The target is a DNA-binding transcriptional regulator of the ArsR family, from Actinomycetes.

Target sequence: MTATDPRLRAMAHPVRLRMLSLMWSAPLSAAELARELDISHALASQHLRKLDTAGFVELVEVRAHRGGRERRYRTVRGTPLSDEQVGTPLVAESLAHNLRERAARRTRATAGVTTDAELWVAPEVWDDVRQRLAALMADLHDAAQVPHAPGTVRVGTTLMAFLLDEPTPAQSSRA

Starting nanobody, numbered sequentially along the chain: EVQLVESGGGLVQAGGSLRLSCVASGIDISLDLLAWYRQPPGNERDWVATIFLGYKEYADSVKGRFTVSRDNAKNTLYLQMNSLEPEDTATYYCWDFDRDIWGQGTLVTVSS

All structures and binding outcomes described here were computed rather than measured.

## Design 1: Tyr55→Arg

Tyr55, in the nanobody's CDR2, lay against the target's Pro89, Leu90 and Glu93. With arginine there, the design underperformed the starting sequence in silico. Arg55 still met Pro89 and Glu93 but left Leu90, and the binder's Gly54 lost its backbone hydrogen bond to Glu93, although its Asp32 gained a bond to target His13. Despite the nearby glutamate, this spot probably prefers a nonpolar surface to a positive charge.

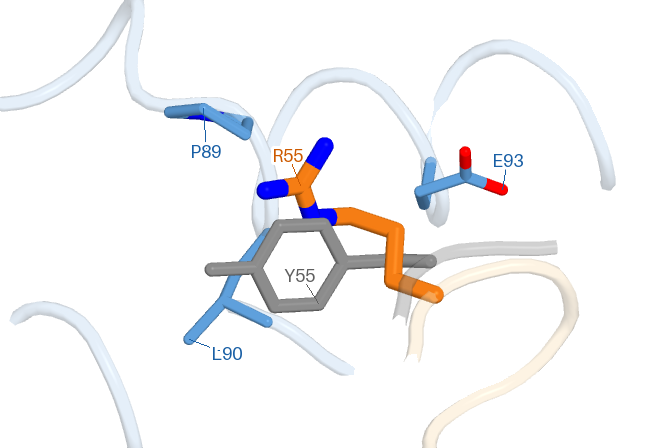
Tyr55→Arg beside target Pro89, Leu90 and Glu93, with the old side chain gray, the new one orange and target residues blue. Throughout, dashed lines are the polar contacts of just the one model drawn; the text follows the consensus of the predictions, so the two can differ.

## Design 2: Leu33→Tyr + Phe52→Tyr + Tyr55→Leu + Asp98→Arg

In the starting nanobody, Leu33 of CDR1 touched target Leu90, Phe52 of CDR2 covered Ala12, Pro14, Leu90 and Glu93, and Tyr55 sat as before. Asp98 of CDR3 formed a salt bridge with target Arg16 and a backbone hydrogen bond to Gln46. Together the mutations brought a large predicted loss, and the nanobody could no longer be placed reliably. Setting an arginine opposite Arg16 may have caused repulsion, but no single mutation can be blamed.

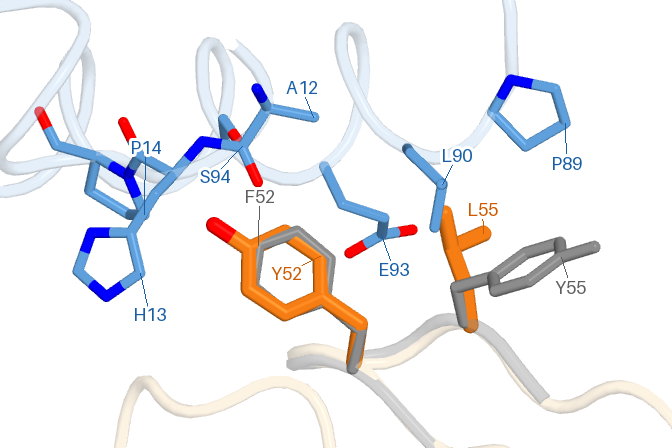
Phe52→Tyr and Tyr55→Leu, overlaid on the earlier design's pose, near target Ala12, Pro14, Pro89, Leu90 and Glu93.

## Design 3: Leu53→Phe

Leu53, in CDR2, rested on the target's Pro14 and Glu93. Phenylalanine was predicted to improve binding, making this the best design so far. The ring kept both contacts and extended to target His97. The binder's Asp32 and Asp98 also engaged target His13, while its Gly54 lost the bond to Glu93. A broad aromatic face likely suits the space between a proline and a histidine.

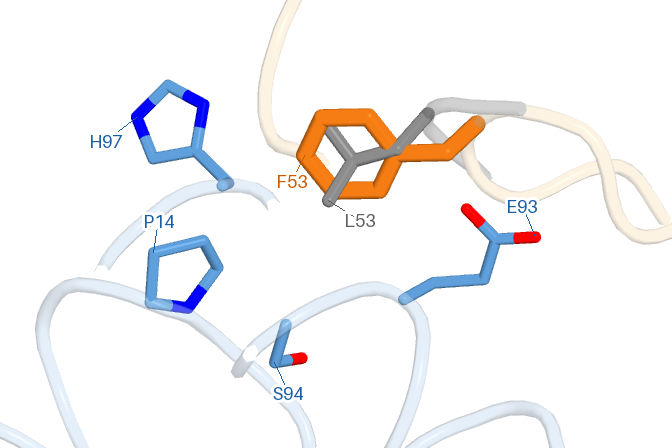
Leu53→Phe among target Pro14, Glu93, Ser94 and His97.

## Design 4: Gly54→Thr + Tyr55→Leu + Lys56→Thr + Phe97→Glu

In CDR2 of design 3, Gly54 grazed target Glu93, Tyr55 lay on Pro89 and Leu90, and Lys56 had no lasting partner. Phe97 of CDR3 leaned on target Arg9, with its backbone hydrogen-bonded to Lys50. The combination outperformed design 3 in silico and was carried forward.

Thr54 hydrogen-bonded to Glu93, Leu55 spanned target Met1, Pro89, Leu90 and Glu93, and Thr56 brushed Met1. Glu97 kept the backbone bond and made a salt bridge with Arg9. Elsewhere, the binder's Thr50 and Glu57 engaged Met1 as its Trp47 let go, and its Leu33 left Leu90. Better charge pairing and a closer CDR2 fit are both plausible explanations, but their shares cannot be separated.

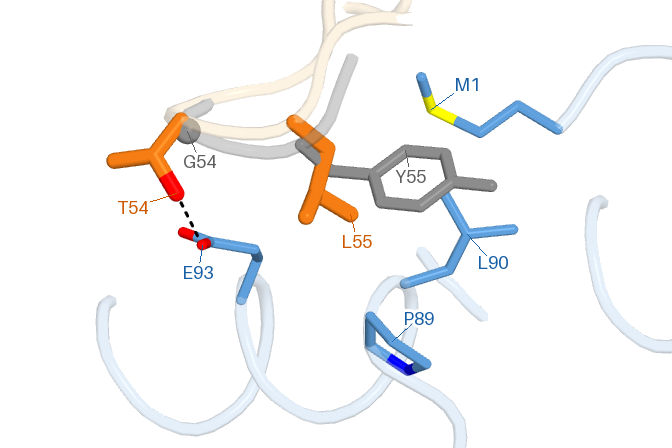
Gly54→Thr and Tyr55→Leu with target Met1, Pro89, Leu90 and Glu93.

## Design 5: Asp100→Trp

Asp100, in CDR3, formed a salt bridge with target Lys50. Against design 4, tryptophan was predicted to be harmful. Its ring lay along Lys50 without pairing the charge, and the binder's Glu97 lost its bridge to Arg9, which turned to the binder's Asp98 and Leu33. The bulky ring may have disturbed the neighboring polar contacts.

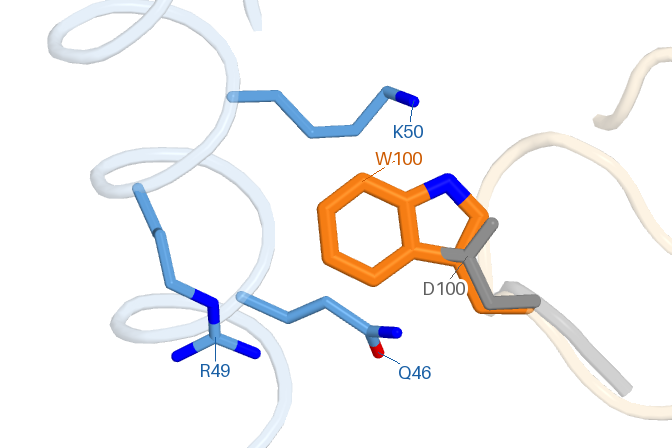
Asp100→Trp near target Gln46, Arg49 and Lys50.

## Design 6: Phe53→Ile

Phe53 spanned the target's Pro14, Glu93 and His97. Shortening it to isoleucine gave a predicted loss relative to design 4. Ile53 held Pro14 and Glu93 but fell short of His97, amid some rearrangement of CDR3 contacts. As with the original leucine, an aliphatic side chain seemed unable to replace the ring's reach.

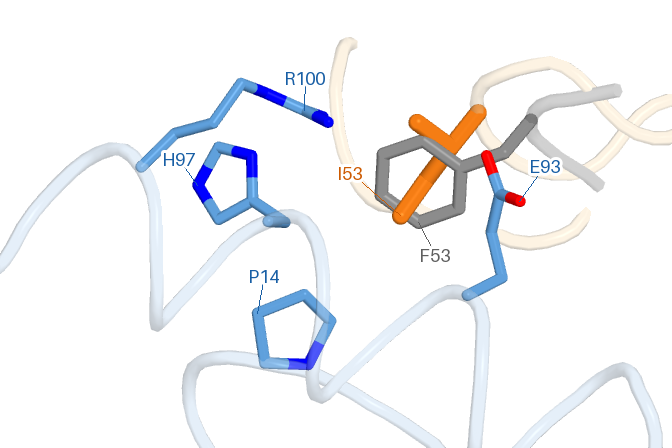
Phe53→Ile with target Pro14, Glu93, His97 and Arg100.

## Design 7: Asp100→Gln

This mutation replaced the aspartate paired with target Lys50 by a neutral amide. It was predicted to be harmless, with no real gain, so design 4 stayed in place. Gln100 only skimmed target Gln46 and Lys50, while the binder's Asp98 and Leu33 picked up Arg9. The Lys50 salt bridge therefore looked dispensable, suggesting that tryptophan's trouble had been its bulk or nonpolar character.

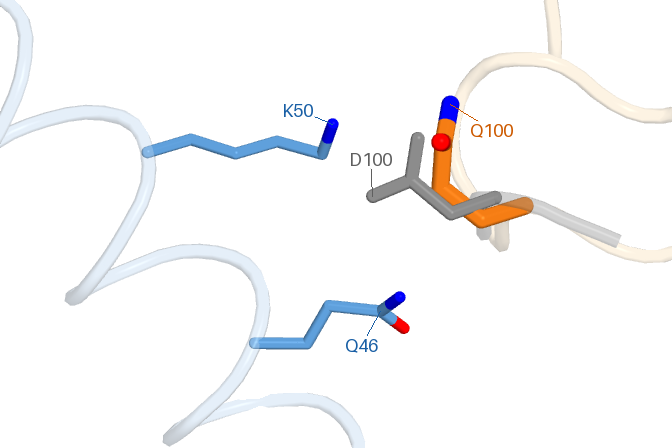
Asp100→Gln beside target Gln46 and Lys50.

## Design 8: Asp98→Asn

The binder's Asp98 touched target His13 and made a salt bridge with Arg16. Asparagine underperformed design 4 in silico. It hydrogen-bonded to Arg16 and His47, and through its backbone to Gln46, while the binder's Glu97 gained a bridge to Lys50. Since the two side chains have nearly the same shape, the negative charge facing Arg16 was probably what mattered.

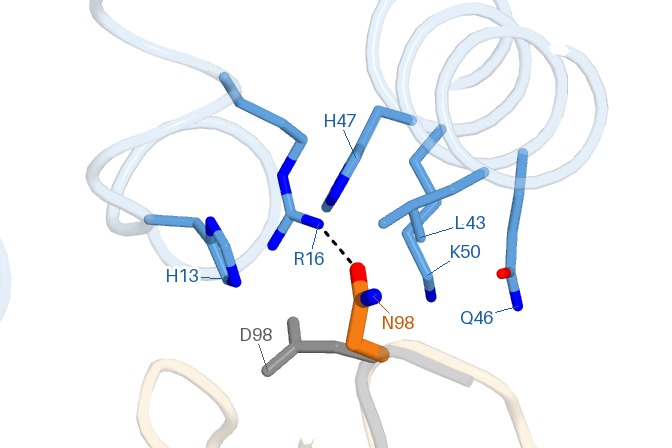
Asp98→Asn among target His13, Arg16, Gln46, His47 and Lys50.

## Design 9: Thr50→Asn

Thr50, in CDR2, sat against the target's Met1. Predicted binding with asparagine was about level with design 4, and the mutation was not kept. Asn50 preserved the contact, and the binder's Leu33 and Asp98 again picked up Arg9. The target's N-terminus appeared to accept either small polar residue.

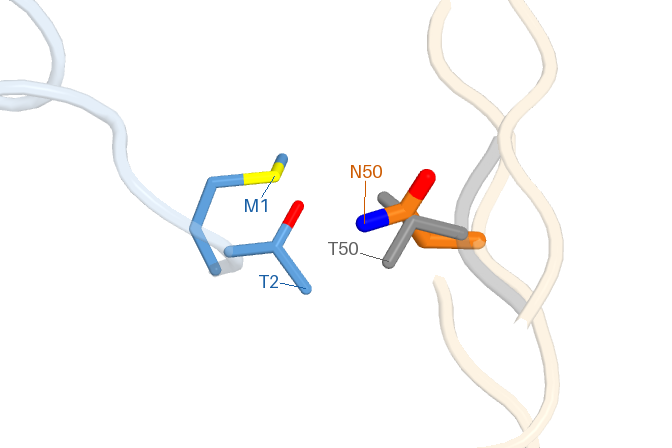
Thr50→Asn next to target Met1 and Thr2.

## Design 10: Arg99→Lys

Arg99, in CDR3, lay against target Leu43, with its backbone hydrogen-bonded to Gln46. Lysine made little predicted difference, and design 4 remained the best design so far. The backbone bond survived while the Leu43 contact disappeared, so the arginine side chain had probably contributed little.

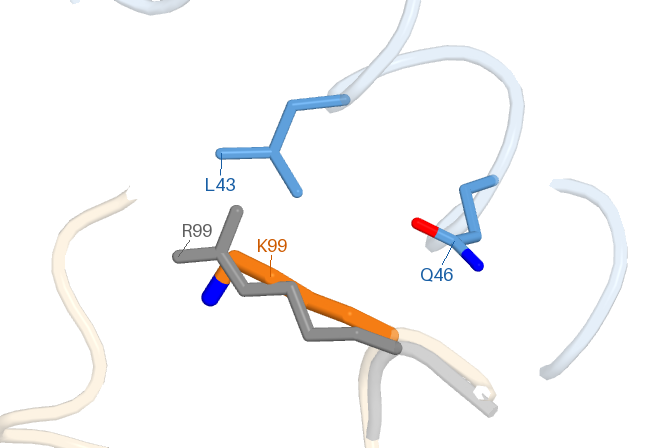
Arg99→Lys near target Leu43 and Gln46.

## Design 11: Arg99→Leu

The same arginine, beside target Leu43 and Gln46, was now exchanged for an uncharged, nonpolar residue. The result was a large predicted gain over design 4, and it became the best design so far. Leu99 itself made only glancing contact with Leu43 and Gln46, but the binder's Ile27 settled onto Leu43 and its Asp100 hydrogen-bonded to Gln46.

Leucine's own contacts do not explain so large an effect. Removing a positive charge near the target's Arg9, Arg16 and Lys50 may have let the loops seat better, which would also explain why lysine had changed nothing.

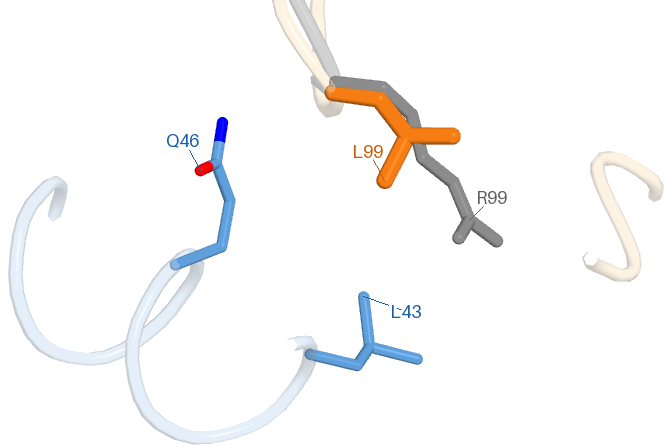
Arg99→Leu near target Leu43 and Gln46.

## Design 12: Phe53→Lys

In design 11, Phe53 still covered target Pro14, Glu93 and His97. Lysine was predicted to impair binding severely, and no dependable arrangement of the complex emerged. Although it could in principle pair with Glu93, a flexible charged chain was probably a poor substitute for a ring lying against Pro14 and His97.

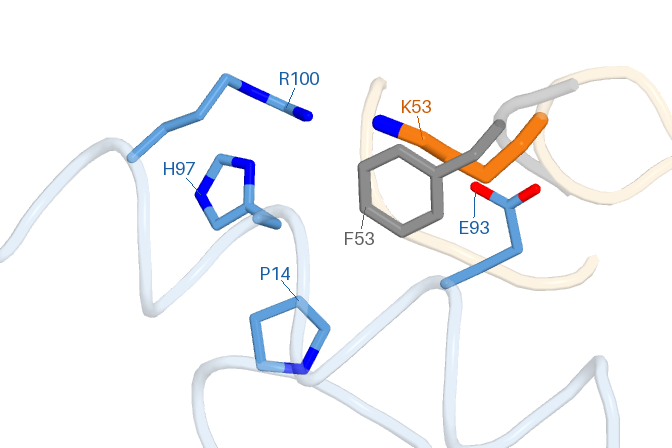
Phe53→Lys with target Pro14, Glu93, His97 and Arg100.

## Design 13: Phe53→Leu

Here the ring over target Pro14, Glu93 and His97 reverted to the starting leucine. The reversion underperformed design 11 in silico. His97 slipped out of reach once more, and the binder's Asp100 lost its links to Gln46 and Lys50. This mirrored design 3, suggesting that phenylalanine's advantage had persisted through the later mutations.

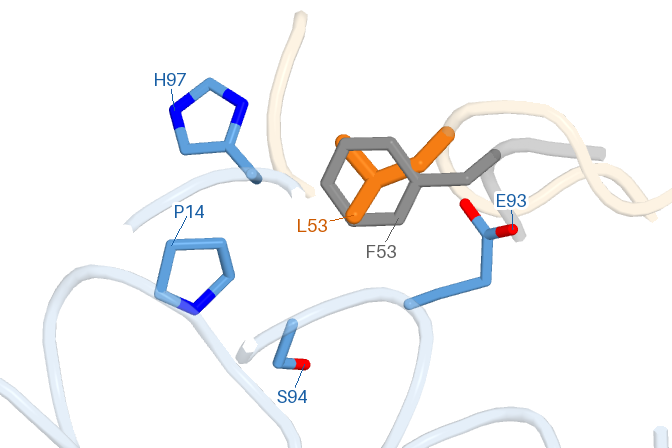
Phe53→Leu among target Pro14, Glu93, Ser94 and His97.

## Design 14: Thr54→Leu

The binder's Thr54 nestled against target Glu93 and hydrogen-bonded to it. Leucine brought a predicted loss compared with design 11. It made no hydrogen bond and scarcely reached the glutamate. A larger, purely nonpolar side chain was likely ill suited to sit beside a carboxylate.

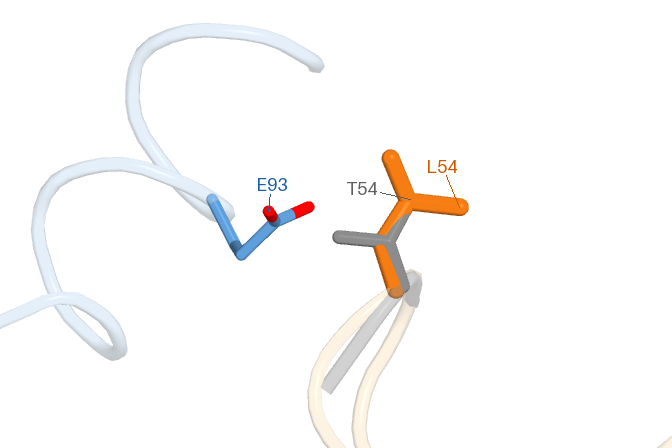
Thr54→Leu beside target Glu93.

## Design 15: Thr54→Asn

The threonine bonded to target Glu93 was next replaced by another polar residue. Asparagine was predicted to be harmless but no better, leaving design 11 in place. It too lost the hydrogen bond and only grazed Glu93. That bond was thus apparently optional, and polarity more likely explained the difference from leucine.

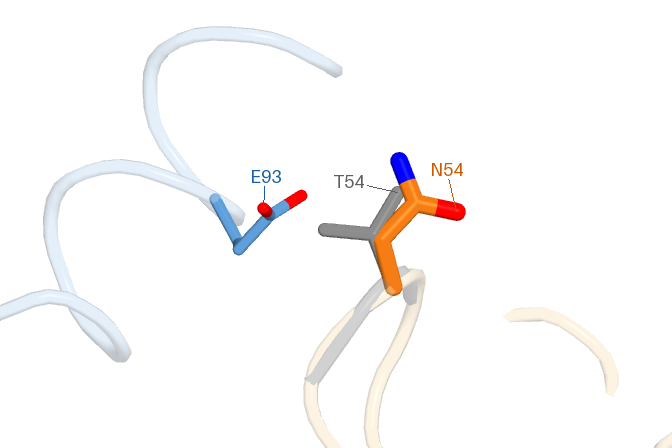
Thr54→Asn beside target Glu93.

## Design 16: Leu33→Val

Leu33, in CDR1, by now rested against target Arg9. Valine fell far below design 11 in predicted binding. It kept no persistent contact with the target, and the binder's Asp100 lost its bonds to Gln46 and Lys50. Leucine's extra length may both reach Arg9 and support CDR3, although the lost contacts alone hardly explain the size of the drop.

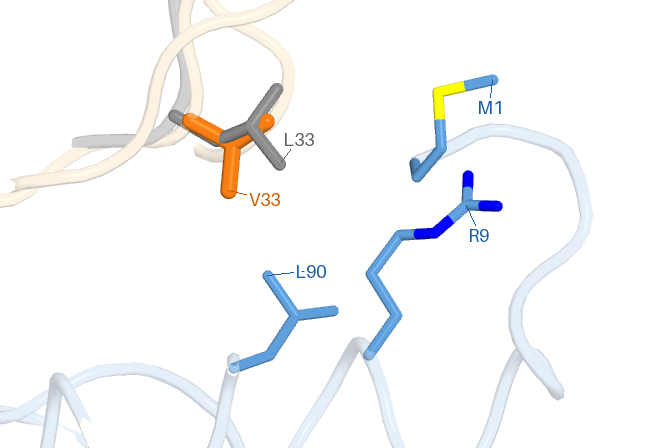
Leu33→Val with target Met1, Arg9 and Leu90.

## The final design

Design 11 was the best overall, with a confidently modelled interface and a large predicted gain over the start. It carried Leu53→Phe + Gly54→Thr + Tyr55→Leu + Lys56→Thr + Phe97→Glu + Arg99→Leu.

Final sequence: EVQLVESGGGLVQAGGSLRLSCVASGIDISLDLLAWYRQPPGNERDWVATIFFTLTEYADSVKGRFTVSRDNAKNTLYLQMNSLEPEDTATYYCWDEDLDIWGQGTLVTVSS

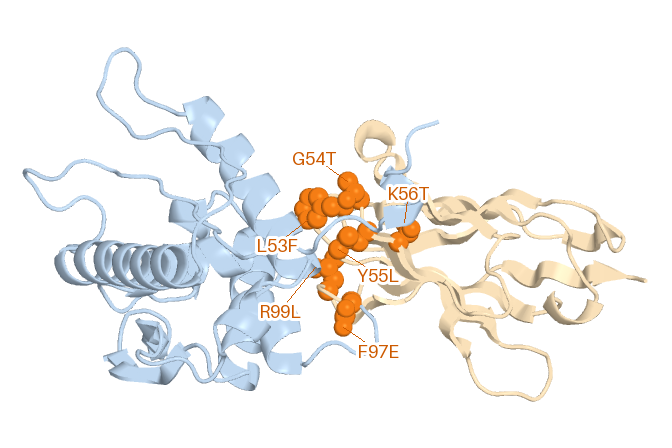
The final complex, with the target pale blue, the nanobody pale orange and the mutated side chains as orange spheres.

## What the target wants

The predictions favored a largely nonpolar CDR2 face, with an aromatic ring at binder position 53 reaching target Pro14 and His97, and Phe52 and Leu55 covering the surface around Leu90 and Glu93. Binder position 54 did best with a small polar residue. In CDR1, Leu31 and Asp32 held target His13, and position 33 favored leucine's length beside Arg9.

In CDR3, the predictions favored acidic residues facing the target's arginines, most clearly Asp98 against Arg16. Glu97 paired with Arg9 but was never tested alone. Binder position 99 favored leucine over either basic residue, while position 100 accepted aspartate or glutamine.

The changes to avoid, by these predictions, were a positive charge at binder positions 53, 55 or 99, smaller aliphatic side chains at 33 or 53, leucine at 54, tryptophan at 100 and loss of the charge at 98.